# Reading an antibody interface with an acyl carrier protein

How does an antibody grip a small, acidic protein at a site where greasy and polar groups lie side by side? The target is an acyl carrier protein from Bacillota. The site combines a helix bearing hydrophobic side chains with loops that offer hydrogen bonds, so a binder must cover the former without leaving the latter unsatisfied.

The target sequence is MEKFIKKQLSELLDMDIDNIKNDENLLDYGVNSMIIVQLYVCLQEEYRVHLEDKLDLYRNHISIEDIIREMKEGVKNHD

The starting antibody Fv, with its heavy and light variable domains, is VH: EVKLEESGGGLVQPGGSLKLSCAASGFDFSKYFMSWVRQTPDKRLELVAATSQDGSFIYYPDSVKGRFTISRDRAKNTLYLQMSSLKSEDTAMYYCTRIKTIKNPYFAYWGQGTLVTVSA VL: DIVMTQSQKFMSTSVGDRVTVTCKASQNVYNSLAWYQQKPGQSPKGLIYSASTRASGVPDRFIGSGSGTDFTLTISNVQSGDLAEYFCQQTLGVPLTFGAGTKLELK

This is the structural model for those sequences.
């Protein structure tokens, strides 16, 4: 999951994200809500999960760890 | 050239229904988020519906949630807005819109708009 | 939702003047801000994105600045064609939200 998220973020941001720690705030790297929504669309397709109303798009902080945690919660609750 | 062309606006009574259409051309329709933005008579702009490329993410503000339904027909390159239980507050010019890119998600492309008037 | 506030609804100006339109966000939107121009009877047109980058074909007398919560659009050497309504919009959060607009009028 982490590797897939990093690959998608690297493509969406057009940057090398290997130097970004998993706990760093992605908003500081130019991530916006549309990038996050697109990432979640990709994750839903890859992992066959629905995240419907679980996205909190008004946060002051969103990290790779946050996305992984939300995806794992979505996978558990879906099946 | 990106072209968006709205239709289906008109005069409707409160509680009525109306279906708006947006014909899209000049880009690969299936690859873009699409949305409806309305402008009320006092000139305020409001996003009233948005849908991701595959429809797996859909947004409505509380003001229209449960009353409006966005959909698209990828074969016809057409975006729809089904409106029901219409109120006088829904009177506005309705624009079909597309963002520039996900990285720069401002509305770069607008149709001419279609007017919806909700009046007794 | 992120609330965008344009505190002035109307601004009076003259051709050749310099005018500054302000926009405030209810939370940090970083540089994720756009400006739109709307002339009477027309659809909105993108002017500025990423707070300070002009859209294609926009004259260099339109200058966007600011970051975080406080943003400005400065129009130098105002021309009659610039008499329009100007809207800011944050591009960080969904829903993408607009300011209420500022109408630029002749004195």
């Amino acid at each position: 999951m982490e590797k897939f998220i990093k690959k998608q973020l690297s493509e969406l941001l057009d940057m090398d994200i290997d130097n970004i720690k998993n706990d760093e705030n992605l908003l500081d790297y130019g991530v916006n809500s549309m990038i996050i929504v697109q990432l979640y669309v990709c994750l839903q397709e890859e992992y066959r999960v629905h995240l419907e109303d679980k996205l909190d798009l008004y946060r002051n902080h969103i990290s790779i760890e946050d996305i992984i945690r939300e995806m794992k919660e979505g996978v558990k609750n879906h099946d | 050239e990106v072209k968006l062309e709205e239709s289906g606006g008109g005069l409707v009574q409160p509680g009525g229904s109306l279906k708006l259409s947006c014909a899209a051309s000049g880009f690969d329709f299936s690859k873009y988020f699409m949305s409806w933005v309305r402008q009320t008579p006092d000139k305020r702009l409001e996003l009233v519906a948005a849908t991701s490329q595959d429809g797996s993410f859909i947004y409505y503000p509380d003001s229209v949630k449960g009353r409006f339904t966005i959909s698209r027909d990828r074969a016809k390159n057409t975006l729809y807005l089904q409106m029901s239980s219409l109120k006088s507050e829904d009177t506005a010019m309705y624009y079909c819109t597309r963002i520039k890119t996900i990285k720069n998600p401002y509305f770069a492309y607008w149709g001419q708009g279609t007017l919806v008037t909700v009046s007794a | 939702d992120i609330v965008m506030t344009q505190s002035q609804k109307f601004m009076s100006t003259s051709v050749g003047d310099r005018v500054t339109v302000t926009c405030k966000a209810s939370q940090n939107v970083y540089n994720s801000l756009a400006w739109y121009q709307q002339k009477p009877g027309q659809s909105p047109k993108g002017l500025i994105y990423s707070a300070s980058t002009r859209a294609s074909g926009v004259p260099d007398r339109f200058i966007g600045s600011g970051s975080g919560t406080d943003f400005t659009l400065t129009i130098s050497n105002v021309q009659s064609g610039d008499l329009a309504e100007y809207f800011c919009q944050q591009t960080l959060g969904v829903p993408l939200t607009f300011g209420a607009g500022t109408k630029l009028e002749l004195k």

All structures and binding outcomes here are computational predictions, and none has been measured. Residues are numbered sequentially along each chain, without an antibody numbering scheme. Antibody residues are marked heavy or light, and all others belong to the target.

In the starting model, heavy F33, F57, I102 and P105 gather around the target helix carrying M34, I35, V37 and Q38. Light Y30 meets L27 and D28, while light L92 and V94 lie against N32 and S33. Each trial is compared with the reference, the best design so far.

## The heavy-chain loops

Does heavy K103R improve predicted binding to the target?

No, it is roughly neutral. In CDR-H3, the lysine residue makes a backbone hydrogen bond to N32. Arginine instead bonds to the backbone of L12 and rests against L12 and L13, while heavy I102 trades I35 for L12. These long, positive side chains appear to offer equivalent arrangements, and the reference keeps lysine.

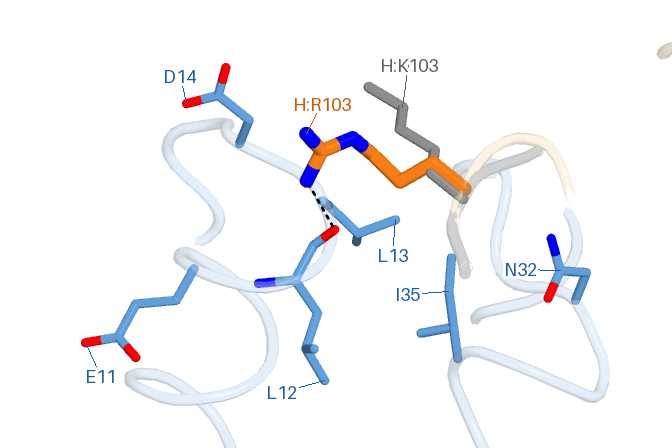
Heavy K103R near target L12, L13 and N32, with the old side chain gray, the new one orange and the target's residues blue. Throughout, dashed lines are the polar contacts of just the one model drawn; the text follows the consensus of the predictions, so the two can differ.

Up, down or flat: where does heavy F33R send predicted binding?

Down, by a large margin. The CDR-H1 phenylalanine covers M34 and V37, and with arginine the antibody cannot be placed reliably on the target. A charged group is probably a poor substitute for a ring on this nonpolar patch. Phenylalanine stays.

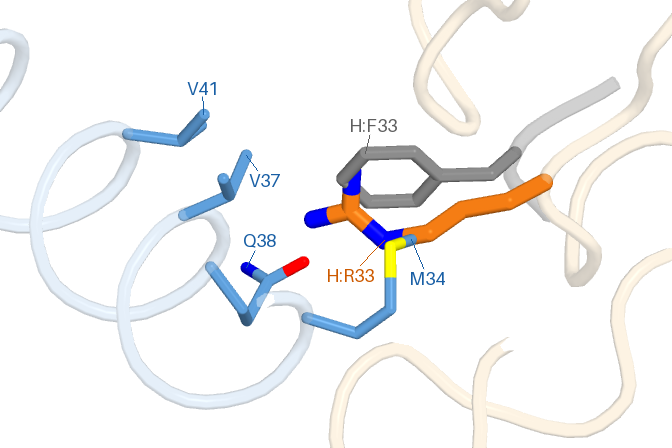
Heavy F33R laid onto the earlier design's pose, beside target M34, V37, Q38 and V41.

Is heavy S52N one to keep or toss?

Keep it, since predicted binding improves. Serine and asparagine at this CDR-H2 position both only graze V41. The new contacts arise elsewhere, as light V94 and L96 settle against M34. Asparagine may subtly alter the loop or the docking angle, but its own contacts do not explain the gain. This variant becomes the reference.

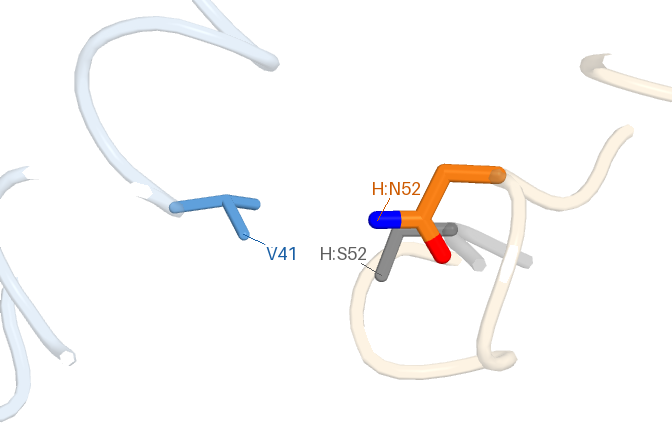
Heavy S52N beside target V41.

Is it true that heavy F57I would impair recognition of the target?

True, and the predicted impairment is large. In the reference, this CDR-H2 ring spans V37, L55 and L57, whereas isoleucine reaches only V37. Light V94 also loses M34, although heavy I102 picks up L12. Being hydrophobic is apparently not enough here, and the mutation is dropped.

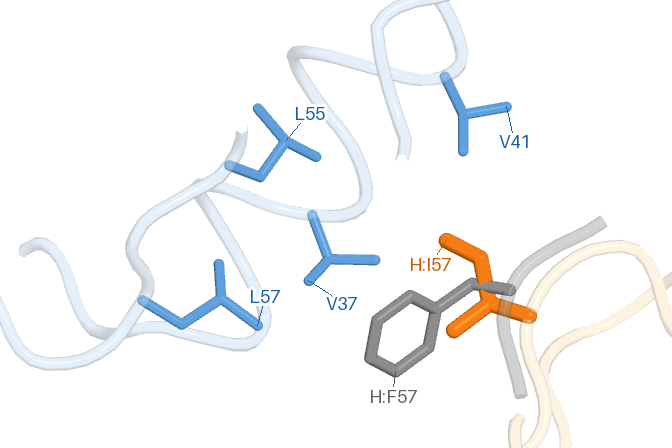
Heavy F57I among target V37, V41, L55 and L57.

True or false: heavy P105L and the reference should bind about equally?

False, the variant is predicted to bind worse. Leucine touches N32 and M34 just as the CDR-H3 proline does, but the surrounding contacts suffer. Heavy K103 loses its backbone bond to N32, light L92 leaves N32, and light V94 leaves M34. Proline's compact, rigid ring may help its neighbours sit properly, and it is retained.

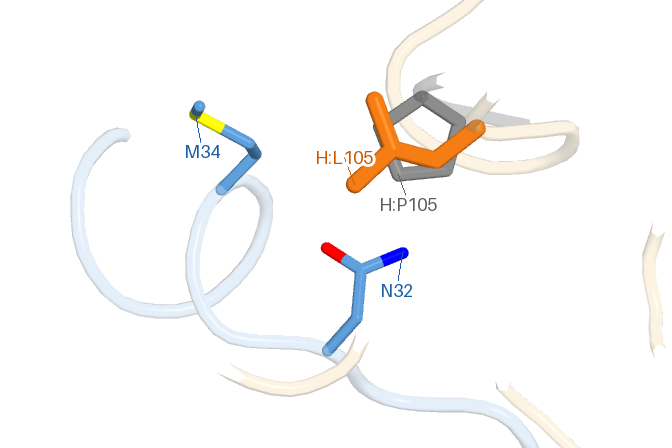
Heavy P105L next to target N32 and M34.

Does heavy F57V strengthen predicted binding?

No, it weakens it. Valine gives up the ring's hold on V37, L55 and L57 and finds no lasting partner. Heavy I58 moves onto V37 and heavy F33 gains Q38, while light Y30 stops packing against D28. Like isoleucine, valine branches close to the backbone and may lack the reach, although the contacts do not explain why isoleucine fares worse still. The reference is unchanged.

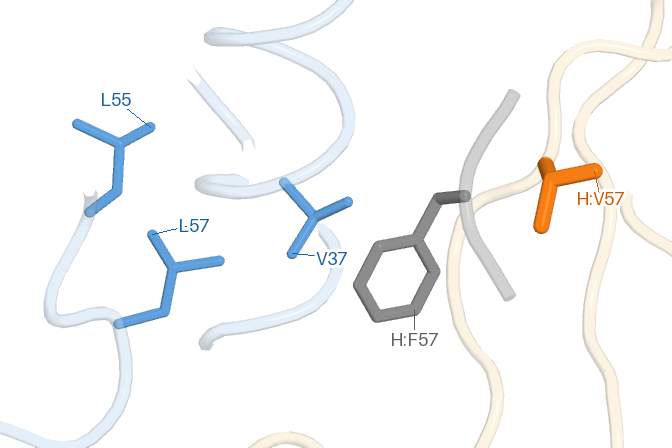
Heavy F57V with target V37, L55 and L57.

## The light chain's CDR-L3

With light L92S, does predicted binding go up, go down or stay flat?

It goes sharply down. Leucine packs against N32 and anchors hydrogen bonds to S33, including a backbone-to-backbone bond. The serine variant yields no dependable model of the complex. Serine has the same backbone groups, so leucine's bulk probably helps hold them in position. Leucine stays.

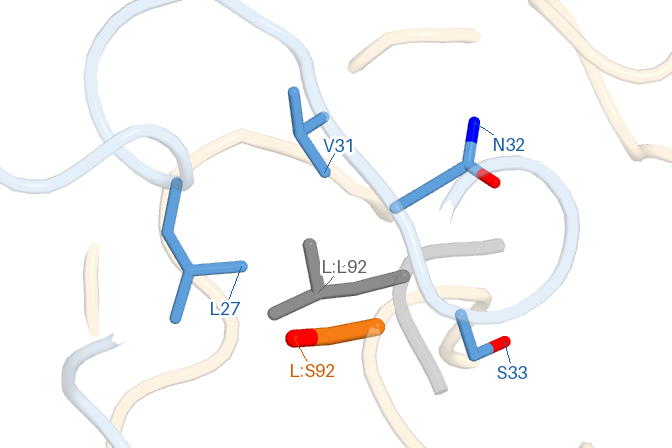
Light L92S near target L27, V31, N32 and S33.

For binding, should light G93I be kept or tossed?

Kept, for the predicted improvement is large. Glycine only brushes S33 and L57, while isoleucine packs against L27. Light L92 also reaches L27, light Q27 bonds to N60, and heavy D54 no longer sits close to the like-charged E45. These changes evidently outweigh the lost hydrogen bonds from heavy K103 to N32 and from light D1 to Y58.

Isoleucine plausibly covers an underused hydrophobic surface and stiffens the loop. The new reference carries both heavy S52N and light G93I.

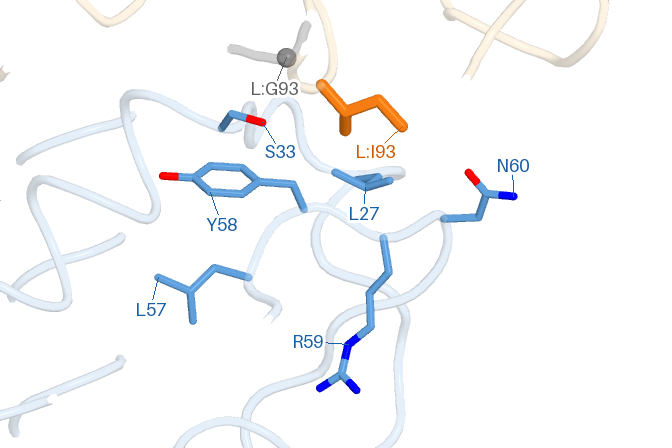
Light G93I with target L27, S33, L57 and N60.

## Both chains around the target helix

Heavy F57Y would impair recognition: is that true?

Not true, predicted recognition holds steady. In the current reference, phenylalanine contacts only V37. Tyrosine keeps that contact and adds L57, with no clear benefit. The preserved ring probably accounts for the tolerance, and the reference keeps phenylalanine.

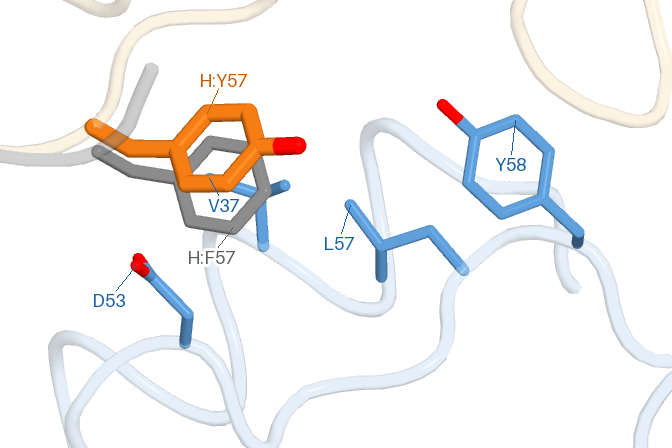
Heavy F57Y near target V37, D53, L57 and Y58.

Heavy I102V and the reference are expected to bind about equally: true or false?

True. Valine preserves this CDR-H3 residue's backbone bond to N32 and its packing on M34 and I35. It no longer reaches Q38, and light L92 slips off L27. The shorter side chain seems to cover the part of the helix that matters, but offers no reason to replace isoleucine.

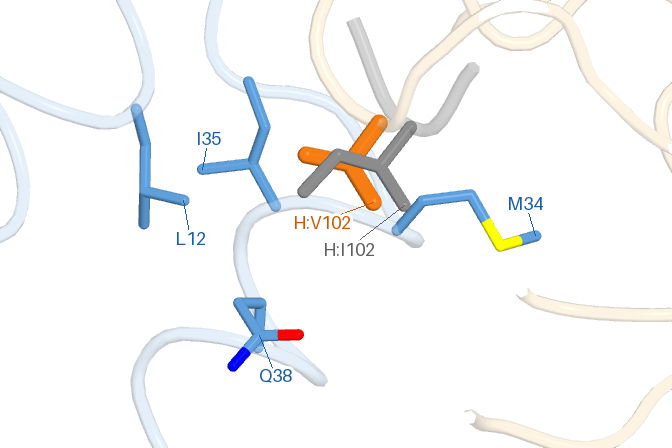
Heavy I102V with target L12, M34, I35 and Q38.

Does light L96P make for better predicted binding?

No, it makes it worse. The CDR-L3 leucine lies against M34, a contact that proline cannot sustain. Heavy P105 also loses N32. New contacts from heavy I99 to M34, heavy F57 to L57 and light L92 to N32 do not compensate. Proline may be too short or may distort the loop, so leucine remains.

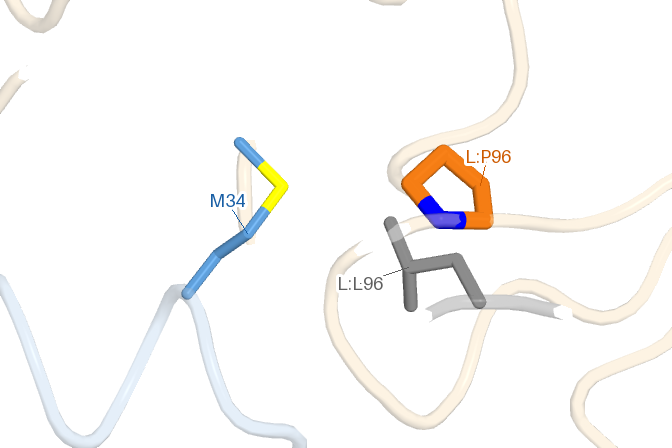
Light L96P beside target M34.

Is the predicted effect of light V94I up, down or flat?

Flat. Both CDR-L3 residues pack against S33 and bond to it through the backbone. Isoleucine additionally touches Y58, and heavy F57 gains L57, but extra contacts need not mean extra affinity. The shared hold on S33 probably matters more, and valine is retained.

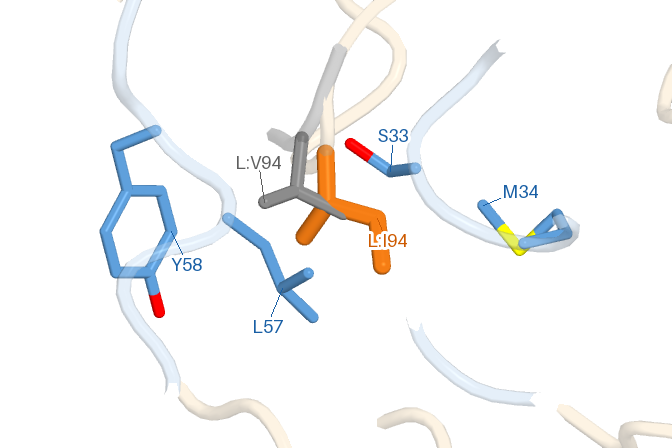
Light V94I near target S33, M34, L57 and Y58.

Keep or toss heavy P105F?

Toss it, as predicted binding worsens. Phenylalanine retains proline's contact with M34 but loses N32. Together with the leucine result, this suggests that a larger hydrophobic side chain cannot replace proline's close fit or its restraint on the backbone.

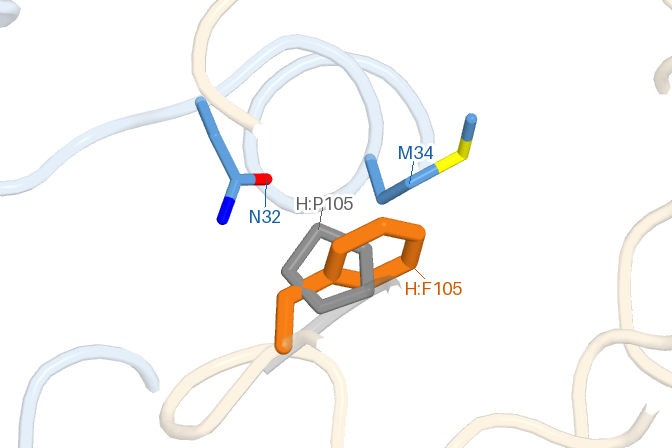
Heavy P105F beside target N32 and M34.

Would it be true to say that light S32Q impairs recognition?

No, predicted recognition stays about the same. The CDR-L1 serine has no persistent target contact, whereas glutamine bonds to N32 and the backbone of G30. Heavy K103 regains its bond to N32, and light L92 loses L27. The new hydrogen bonds may do little more than replace bonds to water. The reference keeps serine.

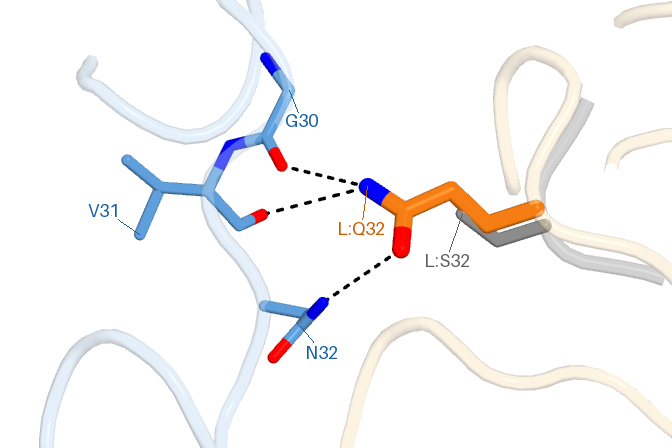
Light S32Q with target G30, V31 and N32.

True or false: heavy F57K should bind about as well as the reference?

True, by prediction. Lysine preserves the ring's contact with V37, adds V41 and bonds to Q44. Its hydrocarbon stem can lie along the helix while its charged tip finds a polar partner. Reach and shape therefore seem more important than aromaticity, though isoleucine and valine were tried on an earlier reference. Lysine is not adopted.

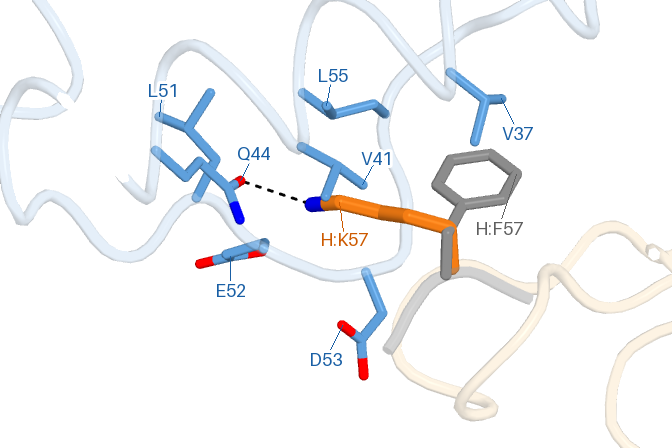
Heavy F57K near target V37, V41 and Q44.

## The whole interface

The best design overall carries heavy S52N and light G93I. It is predicted to bind far better than the starting antibody, with moderate confidence in the modelled interface.

Its sequence is VH: EVKLEESGGGLVQPGGSLKLSCAASGFDFSKYFMSWVRQTPDKRLELVAATNQDGSFIYYPDSVKGRFTISRDRAKNTLYLQMSSLKSEDTAMYYCTRIKTIKNPYFAYWGQGTLVTVSA VL: DIVMTQSQKFMSTSVGDRVTVTCKASQNVYNSLAWYQQKPGQSPKGLIYSASTRASGVPDRFIGSGSGTDFTLTISNVQSGDLAEYFCQQTLIVPLTFGAGTKLELK

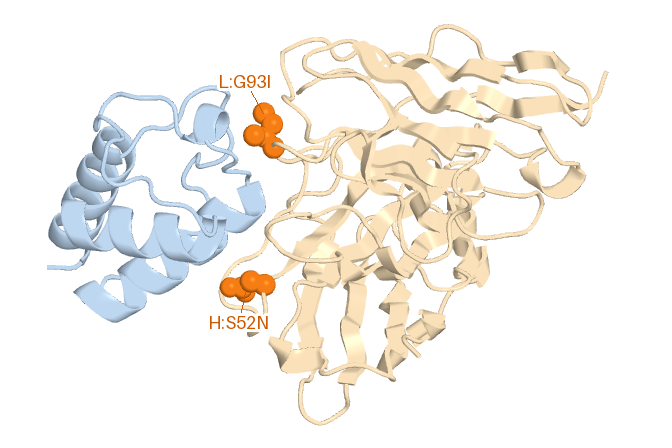
The whole final complex, with the target pale blue, the binder pale orange and the side chains that differ from the start as orange spheres.

The predictions favor hydrophobic cover for M34, I35 and V37: phenylalanine at heavy 33, isoleucine or valine at heavy 102, proline at heavy 105 and leucine at light 96. Heavy 57 accepts phenylalanine, tyrosine or lysine, and asparagine is preferred to serine at heavy 52.

Around L27, they favor leucine at light 92 and isoleucine at light 93, alongside light Y30, which was never varied. Backbone hydrogen bonds from heavy 102 to N32, and from light 92 and 94 to S33, complete the core. Valine and isoleucine both suit light 94.

The predictions argue against arginine at heavy 33, short branched side chains at heavy 57, bulky replacements at heavy 105, serine at light 92 and proline at light 96. New hydrogen bonds at the rim bring no clear gain, so the priority is to cover the target's nonpolar surface while preserving the backbone bonds beside it.